Engineer: A tryptophan flanked by tyrosines marks this site on the Imm33-like domain-containing protein from Bacteroidota. The binder is a 93-residue minibinder.

Target: MTWKEYEEVQKQICKENGADWQATPPDFIIGLATNLDKTPIYGVRDVRSDKTSGWYIWSGEYSAADDFYKPVCAAHLVDLFPPIVHYLGLAEGWRFIIDKDGYEDIWYEQD

Starting binder: GRRRGGGGRREQEYRREFRRDSPERKAFPRANLMLNILEEQLEEYGTEEQKEELERIRQEARESPWEEYPEIVEQLREMVREHPEAFLFFYEN

A model of the two together, with the target as the first chain:
Amino acid sequence: MTWKEYEEVQKQICKENGADWQATPPDFIIGLATNLDKTPIYGVRDVRSDKTSGWYIWSGEYSAADDFYKPVCAAHLVDLFPPIVHYLGLAEGWRFIIDKDGYEDIWYEQD
Amino acid sequence: GRRRGGGGRREQEYRREFRRDSPERKAFPRANLMLNILEEQLEEYGTEEQKEELERIRQEARESPWEEYPEIVEQLREMVREHPEAFLFFYEN
């Protein structure tokens, strides 16, 4: 599946939730917790800056360790955790939670 | 989608993680990620002086309460602006 095909899935998820679609270019950086081997998986979209997508993604317990988020190109998630790619079109301020049982929670929160 | 429906116990439990994360979300993860990006870029093009400067900022972050992290982010942005030759990622793309 090409990145453009993933973007069509992203647009459908945005439409279902009343979100604007905001592109995550495949070469843009996501802040990814080292291991996504826990449940649930959490994502939050912060403001985009030059070459960073604004995405921060982790699983299980959040950590304040200064090395918690590693820079990962968005396209690499296709290999690491394909289901997450579907949510990467949610705009700034949007959040998601997913779990193995098909649990899904998508919402917007403005600070 | 499968998200629903009013007042689920799982929803309340999981969203609690975001509430504890929200104030820190604006500066702490930005600083955390930016420190790691800049460290990777200095590995290839950085001088030892630039690496020492980045390590000083990282140490300051470790010693700072999260309310001070907006200043940490600004220090990192200033470092990028002062050293364009070391941080070409931010300028050529």

Analyst: That tryptophan is target W58, which meets F18 on the binder's first helix. All structures and outcomes here are computed, so experiments could show something different. Each mutant is built on and compared with the reference, the best design so far.

Engineer: Would the Y14F mutant bind better or worse than the starting design?

Analyst: Neither; it is predicted to be about the same. Losing the hydroxyl removes a hydrogen bond to target D99, but the ring still lies against target P40, I97 and Y103, which seems sufficient. Y14 stays.

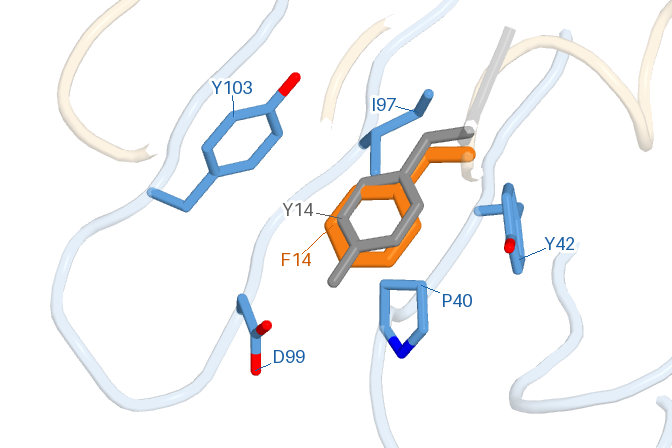
Y14F, with the old side chain gray, the new one orange, and target P40, I97, D99 and Y103 blue. These views use one predicted model apiece and draw its polar contacts as dashes; only those that persist from model to model count as bonds in the text.

Engineer: Does R30D improve binding, or is it a liability?

Analyst: It's a large predicted liability. R30, on the binder's second helix, forms a salt bridge with target D46, and the mutant cannot be placed reliably. Aspartate probably turns that attraction into repulsion.

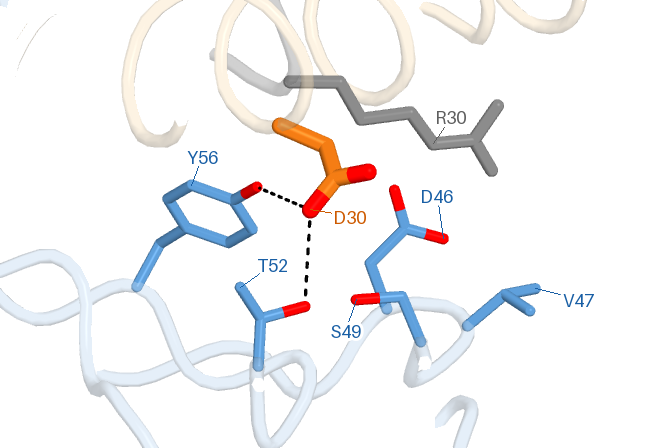
R30D beside target D46, S49 and Y56.

Engineer: Does binding get worse or better with I37N?

Analyst: Much worse, most likely, going by the prediction. Binder I37 rests against target P71, while the mutant has no dependable bound position. A polar amide presumably suits the nonpolar proline ring poorly.

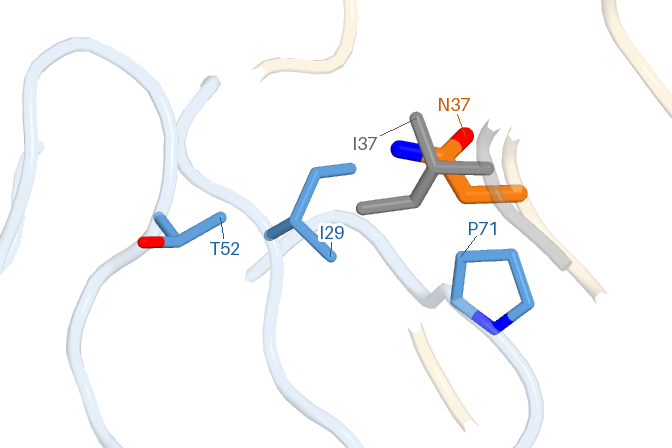
I37N near target I29, T52 and P71.

Engineer: Does Q12E+R25F gain or lose affinity?

Analyst: It gains predicted affinity and becomes the reference. Binder position 12 makes no lasting contact either way. Position 25, on the second helix, trades a salt bridge with target D111 for packing against target Y62. That aromatic pairing is a plausible cause, though neither mutation is tested alone.

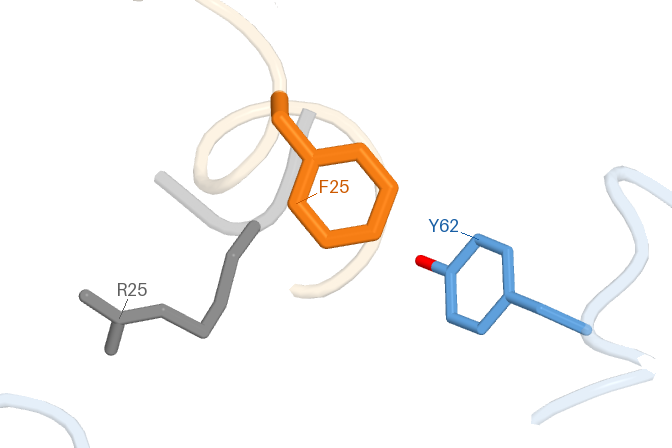
R25F beside target Y62, with the old binder laid onto the new pose.

Engineer: I only have budget for mutants that improve binding. Does P29R+F89V qualify?

Analyst: It doesn't; computed binding is flat, so the reference stands. Binder R29 keeps proline's contacts with target Y56 and Y69 and takes over the D46 salt bridge from binder R30. In a binder loop, V89 still touches target K51 but loses target I29. The mutations may each be neutral, or may cancel.

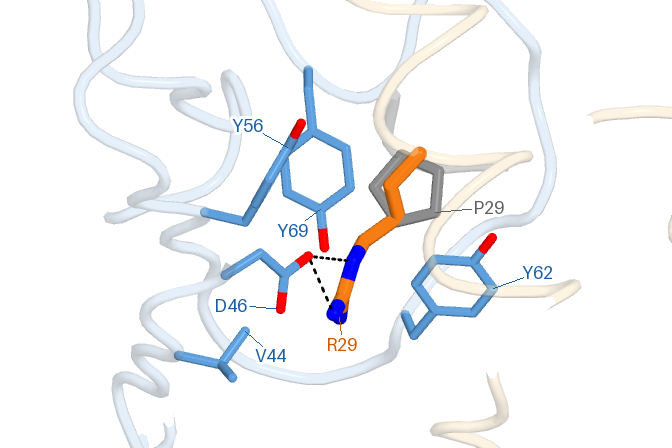
P29R among target D46, Y56 and Y69.

Engineer: Does L33E+R58F hold on to the target more tightly?

Analyst: Seemingly not; its modelled grip loosens sharply, leaving no trustworthy complex. Binder L33 nestles among target I29, G31, Y56, Y69 and P71, where burying a charge should be costly. R58, on the binder's third helix, only grazes target D66, but its share of the loss is unresolved.

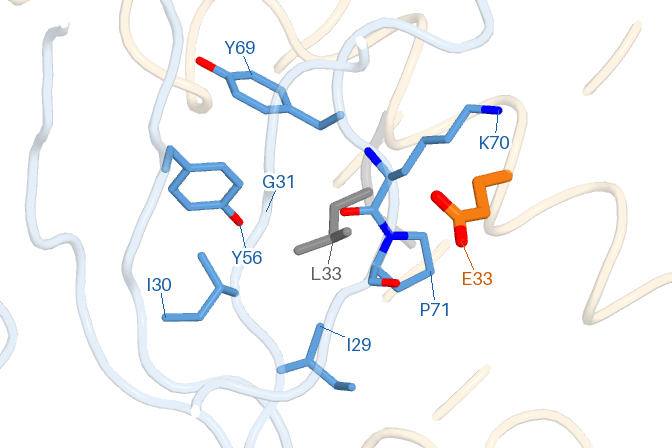
L33E laid onto the earlier design's pose, among target I29, Y56, Y69 and P71.

Engineer: Would K26L bind better or worse than the reference?

Analyst: About the same, by prediction. The binder's lysine pairs with target D111 but also sits near the positive target R95. Leucine gives up both and leans on target D46, perhaps an even trade. K26 stays.

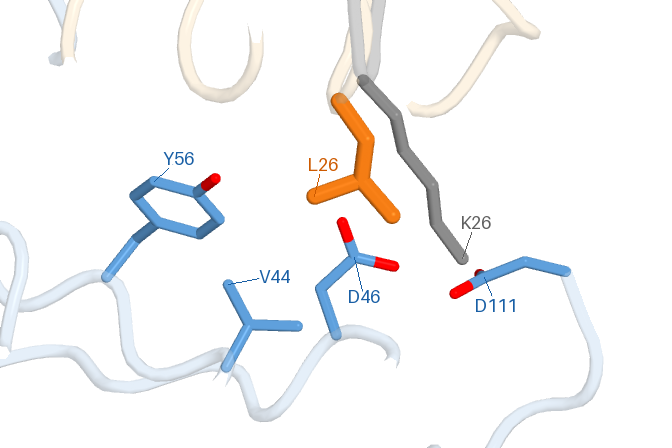
K26L near target V44, D46 and D111.

Engineer: Is R2S+R30V an improvement or a liability?

Analyst: A severe liability, as computed. Binder position 2, in the opening strand, has only glancing contacts before and after. Binder V30 loses the salt bridge to target D46 and merely brushes target Y56, and binder R4 loses its backbone hydrogen bond to target E104. Given R30D, I suspect position 30, though both mutations could contribute.

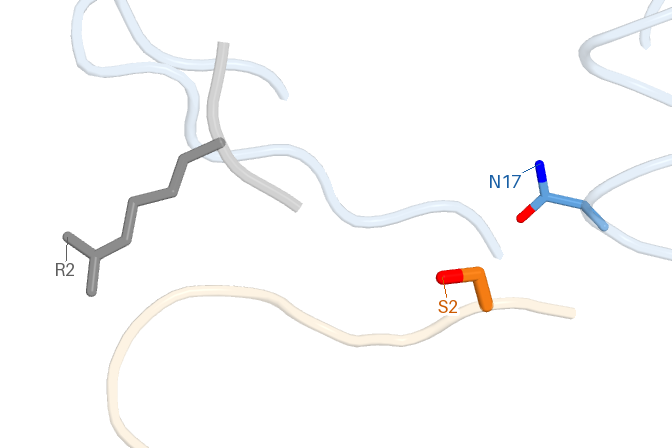
R2S near target N17, with the old binder laid onto the new pose.

Engineer: Can you tell me whether binding gets worse or better with F18L+N32S?

Analyst: Worse is the expectation. Binder F18 fits among target Y42, G43, V44, W58, R95, I97 and W107, and leucine no longer reaches G43 or R95. Binder S32, like the asparagine, hydrogen-bonds to the target backbone at D66 and Y69. An underfilled pocket is a reasonable guess, but the mutations aren't separated.

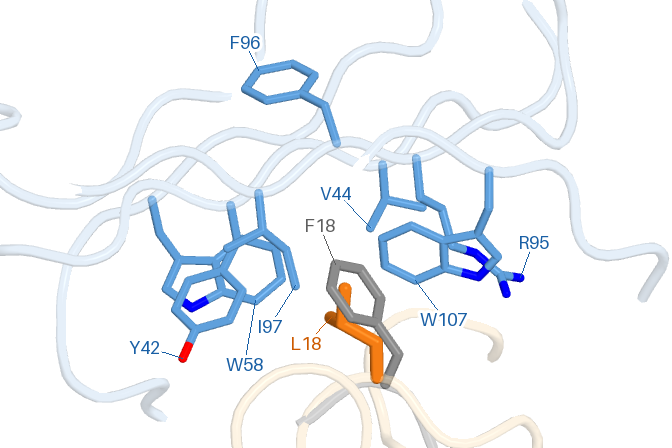
F18L among target Y42, W58, R95, I97 and W107.

Engineer: Explain whether L33E+R58E gains or loses affinity.

Analyst: It loses a great deal of predicted affinity, with no convincing bound arrangement. Glutamate again replaces the binder leucine in the nonpolar patch around target Y56 and P71, and binder E58 might also repel target D66. With different replacements at 58 faring alike, suspicion falls on L33E.

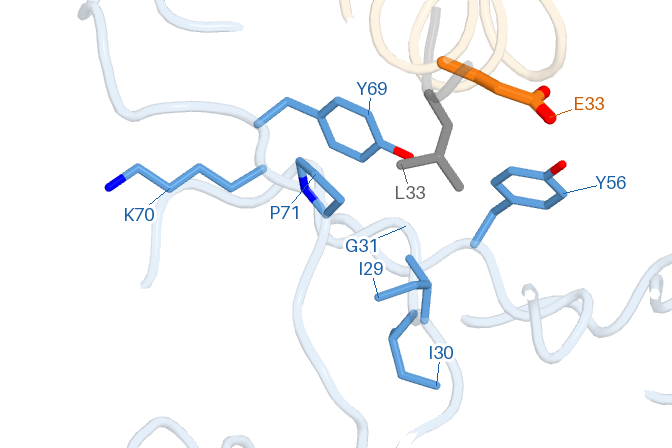
L33E facing target G31, Y56, Y69 and P71.

Engineer: Does N36M earn a place in my budget?

Analyst: It doesn't; predicted binding is level. Binder N36 hydrogen-bonds to the backbone of target D66 and Y69, whereas methionine lies along target D67, K70 and P71. Packing apparently compensates for the lost bonds. N36 stays.

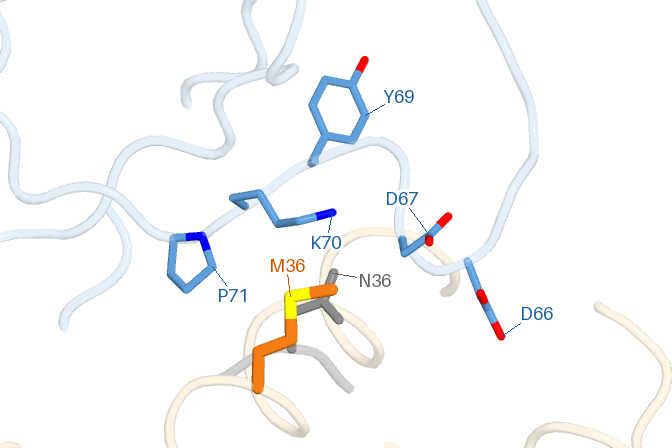
N36M alongside target D66, D67, Y69, K70 and P71.

Engineer: Does R30V+F89I grip the target more tightly?

Analyst: Seemingly not; its predicted hold is far weaker and its placement uncertain. It gives up the arginine that pairs with target D46 and the ring that covers target I29 and K51. The loss fits the other mutants lacking binder R30, although F89I may add to it.

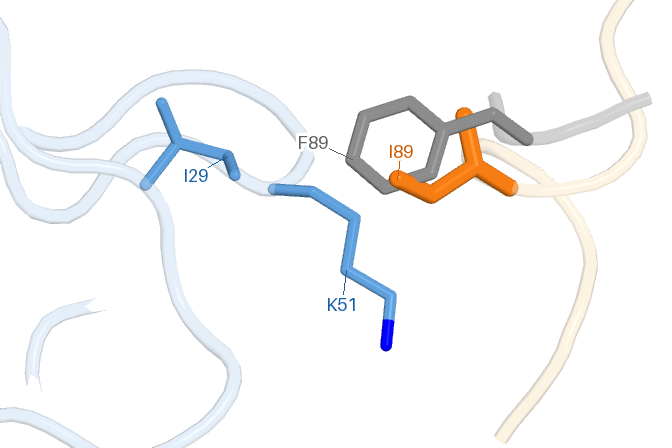
F89I beside target I29 and K51.

Engineer: Would L33S bind better or worse than the reference?

Analyst: Far worse in the prediction, which finds no reliable way to seat it. This isolates binder position 33 without adding a charge. Serine is small and polar, so losing leucine's nonpolar bulk against target I29, Y56, Y69 and P71 seems enough to do the damage.

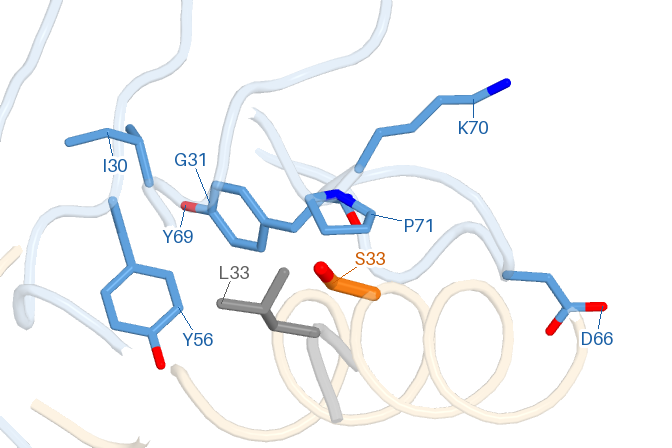
L33S laid onto the earlier design's pose, near target G31, Y56, Y69 and P71.

Engineer: Does E17D help binding, or is it a liability?

Analyst: It's a major predicted liability. E17, on the binder's first helix, lies against target Y42, which the shorter aspartate hardly reaches. Binder F25 also loses target Y62, and binder K26 its salt bridge to target D111. Since charge is unchanged, reach probably matters, with effects spreading to the second helix.

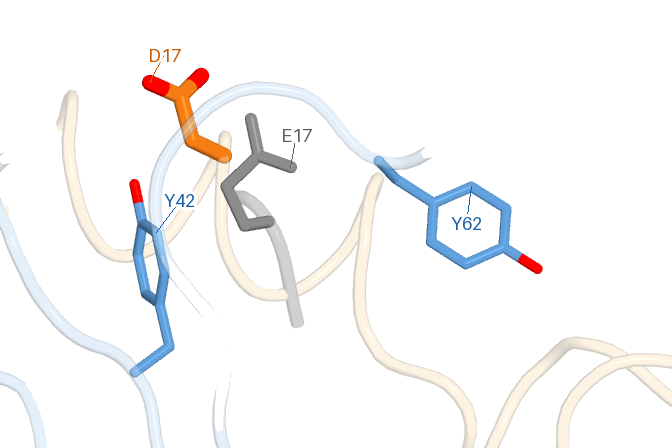
E17D near target Y42 and Y62.

Engineer: And does binding get worse or better with G1Q+R62K?

Analyst: Much worse, on the computed evidence, and no credible complex emerges. Binder G1 has no persistent contact, while R62, on the binder's third helix, forms a salt bridge with target D66. Lysine keeps the charge, so the contacts don't readily explain so large a loss.

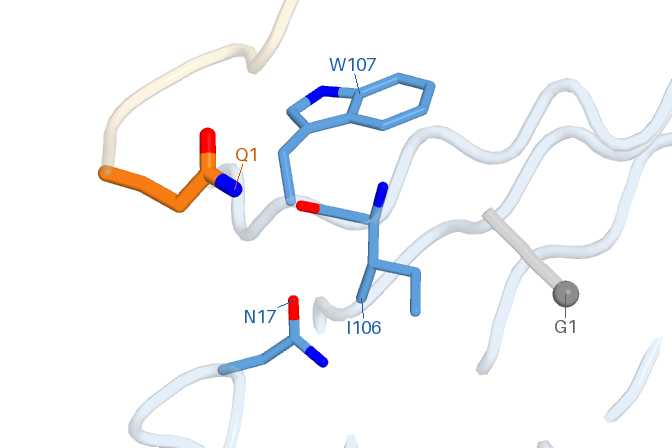
G1Q laid onto the earlier design's pose, near target N17, I106 and W107.

Engineer: Does P29R alone gain or lose affinity?

Analyst: It gains modelled affinity and becomes the reference. Arginine retains the packing against target Y56 and Y69 and adds a salt bridge to target D46, while binder R30 shifts from D46 to target S49. Binder D21 now pairs with target R95, and binder R20 meets target Y62. The earlier flat result suggests F89V offsets this gain.

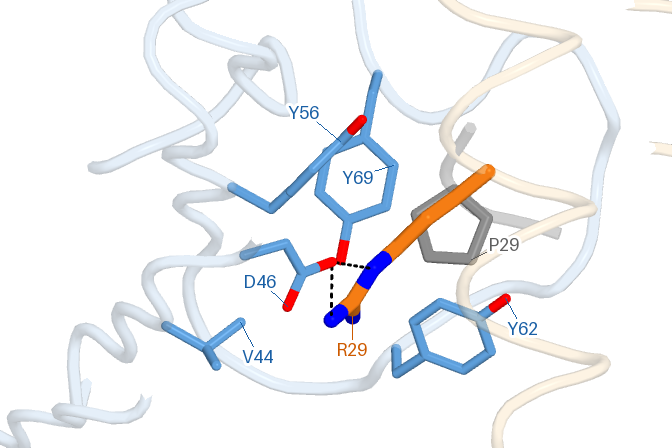
P29R with target V44, D46, Y56, Y62 and Y69.

Engineer: On the same budget, does R20I qualify?

Analyst: It doesn't; expected binding goes down. R20, in a binder loop, rests on target Y62, whereas isoleucine finds no consistent partner. A long, flat-tipped cation may suit that ring better than a short branched chain. Binder R30 and M34 also lose their contacts with target D50.

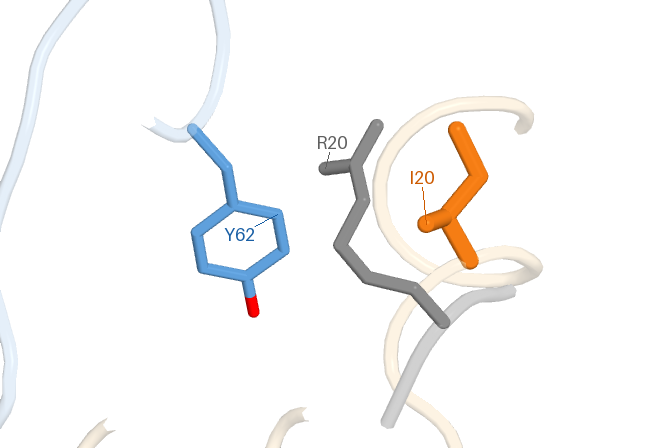
R20I beside target Y62.

Engineer: Which design comes out best overall?

Analyst: The one carrying Q12E+R25F+P29R. It is predicted to bind far better than the start, with a confidently modelled interface.

Final binder: GRRRGGGGRREEEYRREFRRDSPEFKAFRRANLMLNILEEQLEEYGTEEQKEELERIRQEARESPWEEYPEIVEQLREMVREHPEAFLFFYEN

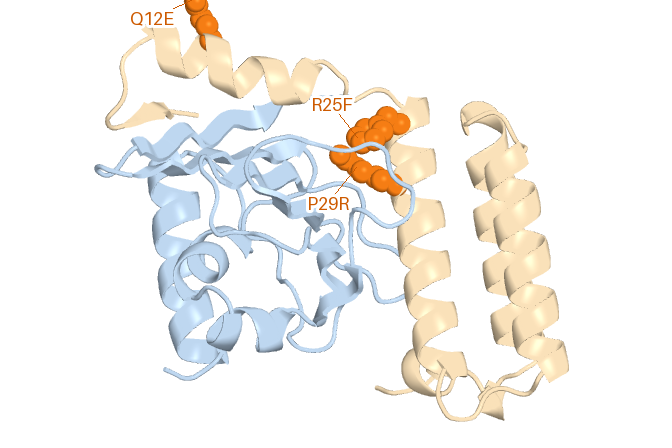
The final complex, with the target pale blue, the binder pale orange, and the side chains changed by Q12E+R25F+P29R as orange spheres.

Engineer: So what does this target want from a binder?

Analyst: The predictions favor nonpolar anchors bordered by arginines. Binder L33 and I37 cover the patch around target I29 and P71. Aromatic rings appear useful at binder 18, in the target's W58 pocket, at 25, against target Y62, and at 89, by target I29 and K51, though that evidence comes from paired mutations.

Arginine is favored at binder 29 for target D46, at 30 for target S49 and D50, and at 20 for target Y62. Binder 17 seems to need glutamate's length to reach target Y42. There is more freedom at binder 14, 26 and 36, where the nonpolar replacements are neutral.

The predictions argue against polar residues at binder 33 or 37, aspartate or valine at 30, and a shorter acid at 17. They also favor keeping binder G1 and R62 until their effects are separated.